User: The target is large ribosomal subunit protein bL21 from Bacteroidota.

Target sequence: MYVIVEIAGFQYKVYQDRFVYIPRLKQKEGENVTFNRVLLLERSGDVTIGTPFIKKIQVIGKVLSHIKSDKIIVFKKKRRKGYQIKQGHRQKLTKLKIISINME

Starting minibinder: DDDLYVYFRPREVPDYVQFTLQNVSVSNSDPIYLESYYSSKNDYRVDLGKYDLVSGNYYLFEIFARFGDEEFEWYLLFEYEKQ

All structures and binding changes here are a computational model's predictions, not experimental observations.

What happens in the first trial, with binder mutations R45→L/Y75→F?

Advisor: The pair is predicted to be tolerated, so the starting design remains the incumbent. Position 45 has no lasting target contact either way. On the binder's last strand, F75 loses tyrosine's contact with target Q11 but still lies against Y12 and K13, suggesting that the hydroxyl is dispensable.

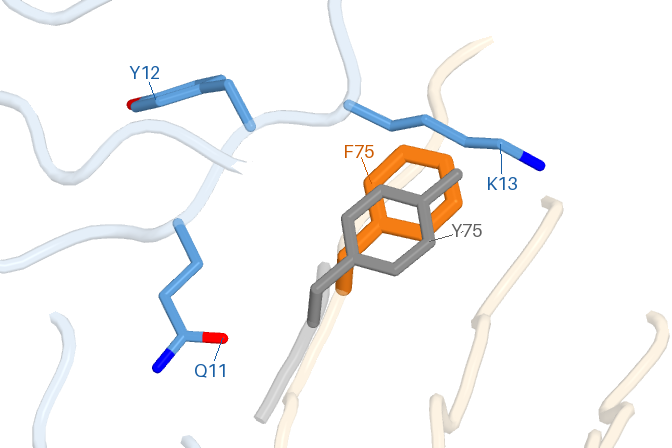
Y75→F beside target Q11, Y12 and K13, with the old side chain gray, the new one orange and target residues blue. The close-ups each come from a single predicted structure, whose polar contacts are dashed; the text goes by what most predictions agree on, which may be fewer bonds.

User: What about E12→K/E70→D?

Advisor: Predicted binding is essentially unchanged. Reversing the charge at loop position 12 removes a salt bridge to target K71 and leaves only a glancing contact with target D70. Binder position 70 loses its faint touch on that same lysine. The salt bridge appears nonessential.

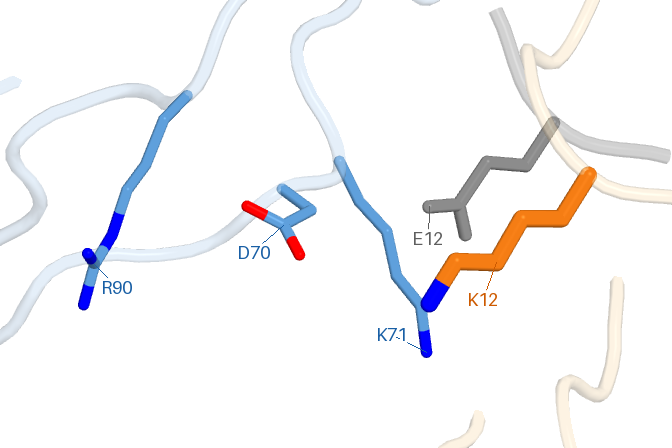
E12→K near target D70 and K71.

User: And D1→Q/W74→E?

Advisor: This variant is predicted to bind more weakly, and the model cannot place it reliably. Binder D1 forms a salt bridge with target R80, while the W74 ring rests against target I73, F75 and Q87. Glutamate is a poor substitute on that largely nonpolar patch, though either loss could matter.

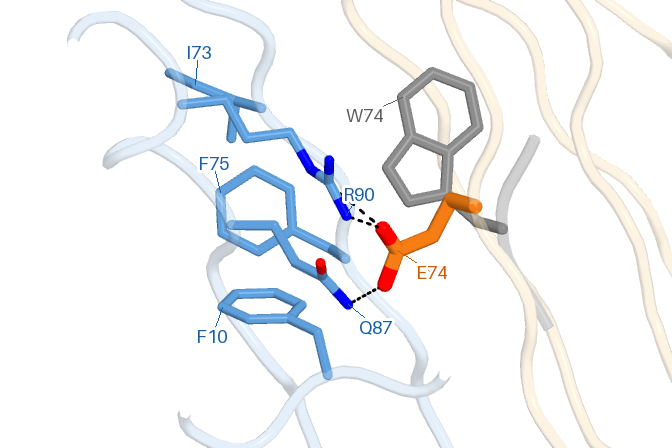
W74→E with target I73, F75 and Q87.

User: How does R45→E/W74→E fare?

Advisor: It is computed to be unfavorable, with no dependable binding arrangement. Binder R45 has no stable target contact to lose, so the tryptophan replacement, shared with the previous trial, is the likelier cause.

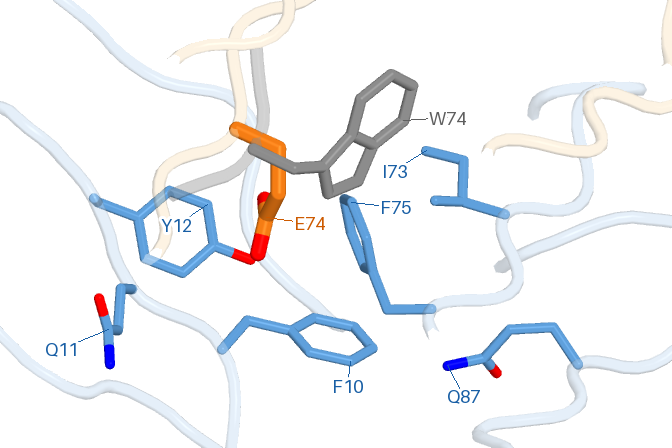
W74→E amid target F10, I73, F75 and Q87.

User: What does Y5→L/N28→G/Y58→W/L76→M do?

Advisor: It is predicted to bind about as well as the incumbent. On the first strand, L5 gains a backbone hydrogen bond to target K77. G28 retains the backbone bond to target G45, W58 covers target I49 as tyrosine does, and M76 reaches target K76. Binder Y7 and F8 each lose a contact, perhaps offsetting the gains.

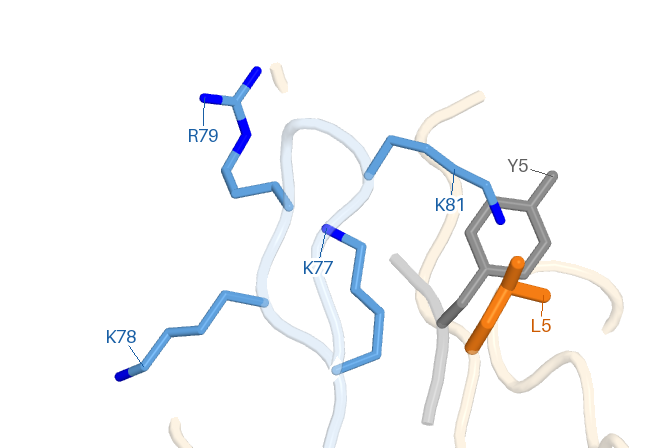
Y5→L near target K77 and K78.

User: And Y7→F/S27→K/E70→M/L76→M?

Advisor: This combination is predicted to bind more tightly and becomes the incumbent. Loop residue K27 turns a hydrogen bond with target D46 into a salt bridge. M70 replaces a marginal glutamate with a nonpolar chain against target Y21 and I67, and M76 meets target K77. F7 stays against target K76 but loses its backbone bond there. The charge pairing and nonpolar contact plausibly help, although no mutation is isolated.

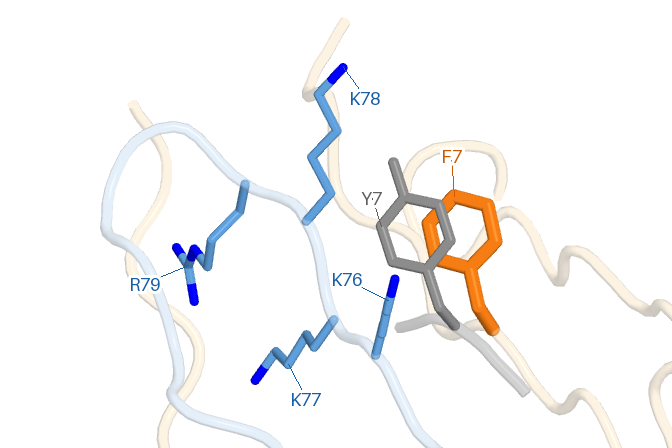
Y7→F alongside target K76, K77 and K78.

User: What comes of L4→R/Y5→F/F7→Y/E81→L?

Advisor: These are predicted to be tolerated, leaving the incumbent in place. R4 gives up contact with target K77, while F5 and L81 lose hydrogen bonds to target K78 and R79, respectively. Either ring at binder position 7 meets target K76. The binder's ends seem forgiving.

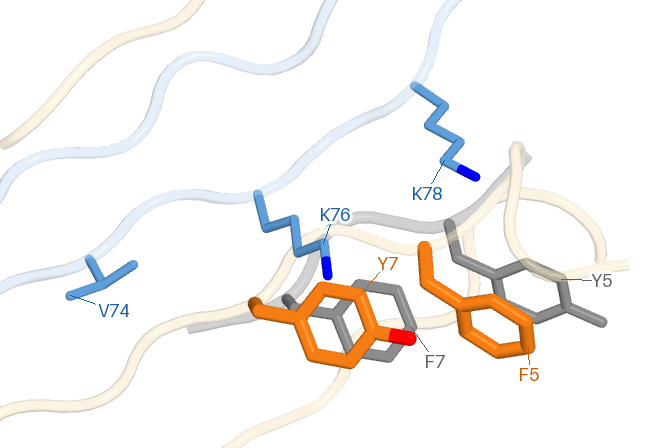
F7→Y and Y5→F near target K76 and K78.

User: How about V24→F/Y75→D?

Advisor: The pair is predicted to be severely damaging, and its placement is uncertain. Binder V24 nestles against target L40 and V47, where phenylalanine may be too bulky. Aspartate at 75 removes the ring lying along target Q11, Y12 and K13. Either could be responsible.

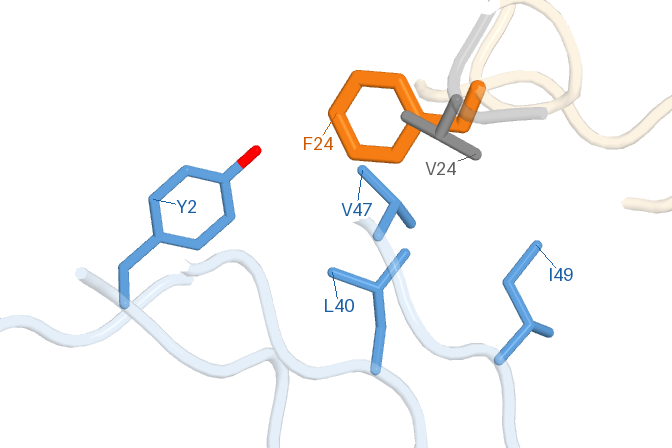
V24→F by target L40 and V47.

User: And L60→R/Q83→R?

Advisor: Binding is predicted to be far worse, with no trustworthy model of the complex. Binder strand residue L60 sits against target I4, a nonpolar contact ill suited to a charge. Terminal Q83 only skims target R79 and K81, so I suspect position 60 more, though arginine near those positive residues could also hurt.

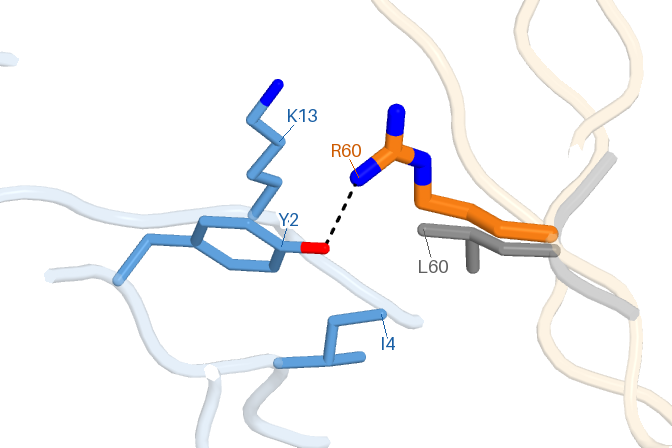
L60→R near target Y2, I4 and K13.

User: What about V24→W/K27→R/F67→Y/Q83→M?

Advisor: This set is computed to be strongly unfavorable, and the model finds no convincing fit. R27 preserves the charge facing target D46, Y67 adds only a hydroxyl to a ring touching target K71, and position 83 is peripheral. Tryptophan crowding target L40 and V47 would echo the V24→F variant, but neither substitution is tested alone.

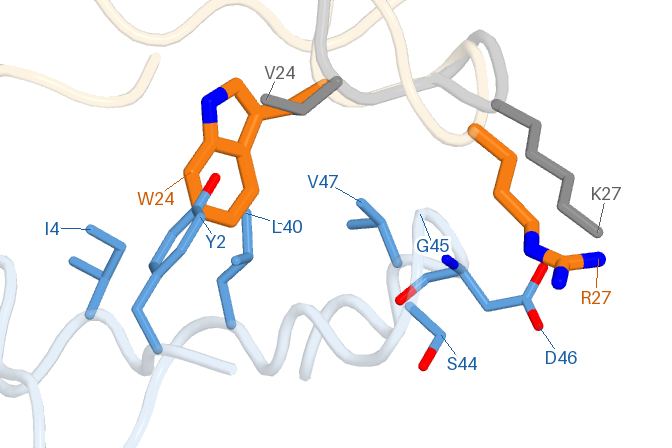
V24→W and K27→R, overlaid on the incumbent's pose, with target L40, D46 and V47.

User: What happens with Y5→L/E12→V?

Advisor: The predicted effect is neutral. L5 loses the backbone bond to target K78. V12 settles against target K71, which glutamate only grazes in the incumbent, while binder F72 loses contact with that lysine.

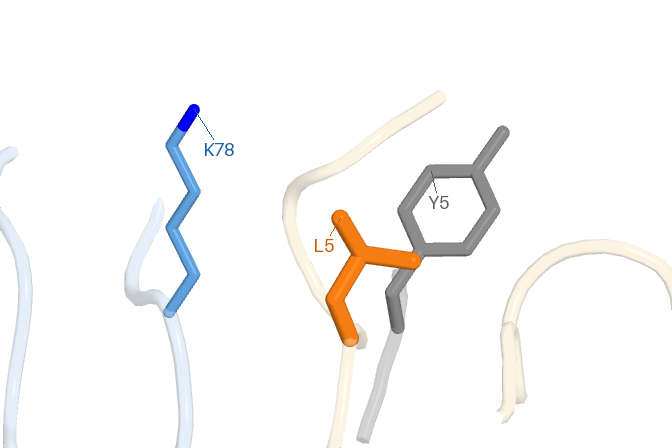
Y5→L beside target K78.

User: And F8→L/Y58→W?

Advisor: The pair is predicted to be advantageous and is carried forward. Both strand positions keep their partners, with L8 against target I73 and W58 against target I49, so the contacts do not explain the gain. A better nonpolar fit is possible, but Y58→W also appears in an earlier neutral combination.

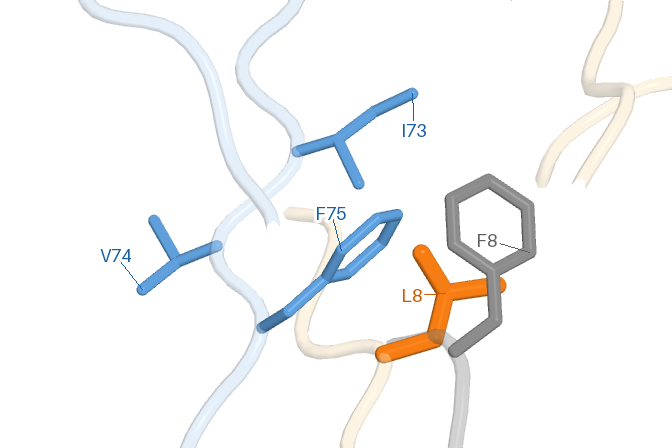
F8→L near target I73, V74 and F75.

User: How does Y5→L/E79→K compare?

Advisor: It is predicted to bind much like the incumbent, which stays. L5 trades contact with target K78 for a brush with K77, and binder position 79 loses only a slight contact with target Y83.

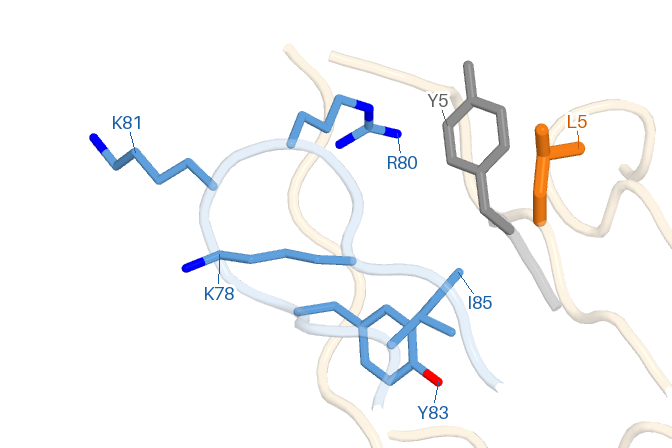
Y5→L with target K78, R80 and Y83.

User: What about L77→V/E81→Q?

Advisor: This variant is predicted to bind worse. V77 keeps the hydrogen bond to target Q11 and the contact with L40, but exchanges L39 for I4. Q81 loses a faint contact with target Y83. The binder also shifts, with F7 leaving target K76 to pair with the backbone of Y83 and I85. Leucine's longer reach may seat the strand better.

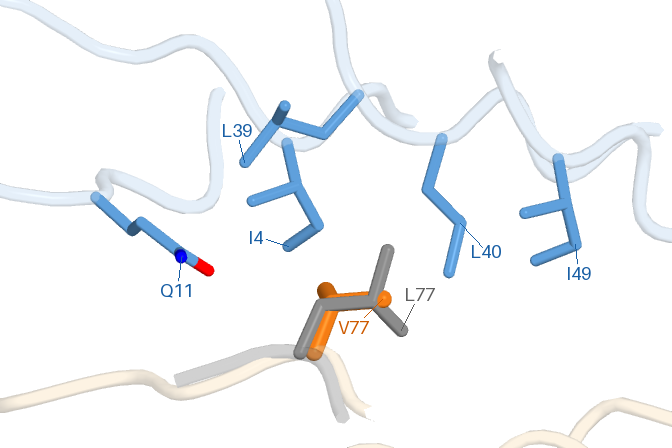
L77→V among target I4, Q11, L39 and L40.

User: And D3→L/K27→L/A65→M/Y75→E?

Advisor: The variant is predicted to bind much more weakly, and cannot be positioned with confidence. Binder D3 and A65 have little or no target contact. L27, however, cannot form the salt bridge to target D46, and E75 removes the ring beside target Y12 and K13. Both variants with an acid at 75 fare poorly, though each carries other mutations.

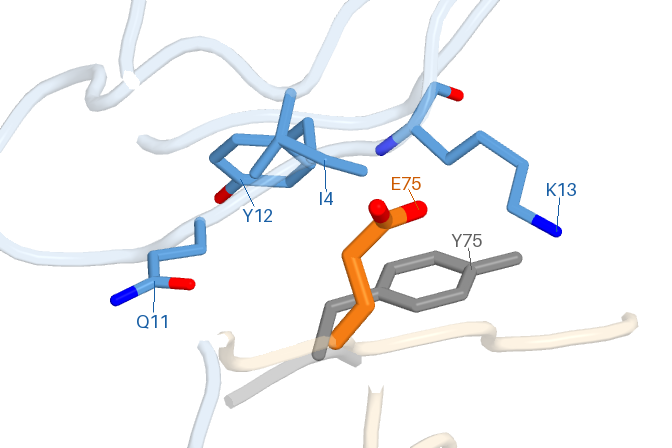
Y75→E, overlaid on the incumbent's pose, with target Q11, Y12 and K13.

User: What does E12→K/E71→K do?

Advisor: It is predicted to bind far more tightly and becomes the incumbent. Binder K12 forms a salt bridge with target D70. Binder K71 lies along target F19 and Y21 and hydrogen-bonds to the F19 backbone, whereas glutamate merely brushes Y21. The binder shifts, losing earlier contacts at positions 5, 7 and 8, while its D1 and D3 gain salt bridges to target K78 and R79. E12→K is neutral in its earlier pairing, so the gain may depend on position 71 or the intervening mutations.

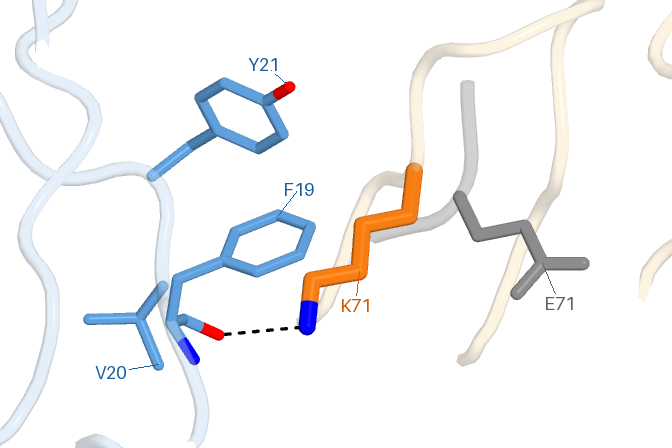
E71→K next to target F19, V20 and Y21.

User: Which design is best overall?

Advisor: This last incumbent is predicted to bind far better than the start, with a confidently modelled interface. It carries Y7→F/F8→L/E12→K/S27→K/Y58→W/E70→M/E71→K/L76→M.

Final sequence: DDDLYVFLRPRKVPDYVQFTLQNVSVKNSDPIYLESYYSSKNDYRVDLGKYDLVSGNWYLFEIFARFGDMKFEWYMLFEYEKQ

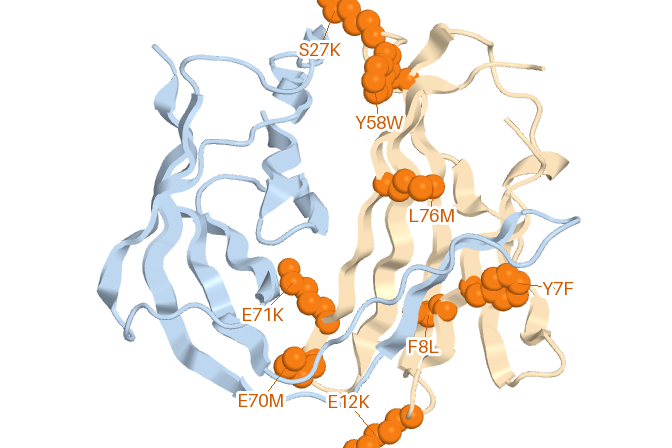
The final complex, with the target pale blue, the binder pale orange and side chains differing from the start as orange spheres.

User: What does this target want from a binder?

Advisor: The predictions favor backbone pairing between binder positions 5, 7 and 9 and target K77, F75 and I73, supported by nonpolar contacts. Binder V24, W58, L60 and L77 cover target I4, L39, L40, V47 and I49, while M70 meets target Y21 and I67. Aromatic rings suit position 74, against target V74 and K76, and position 75, against target Y12 and K13.

Around these, the predictions favor lysines at 12, 27 and 71, facing target D70, D46 and F19, respectively, and an acidic N-terminus near target K78 and R79. They argue against bulky rings at 24, arginine at 60, acids at 74 or 75 and shortening L77, although each warning rests on combined mutations.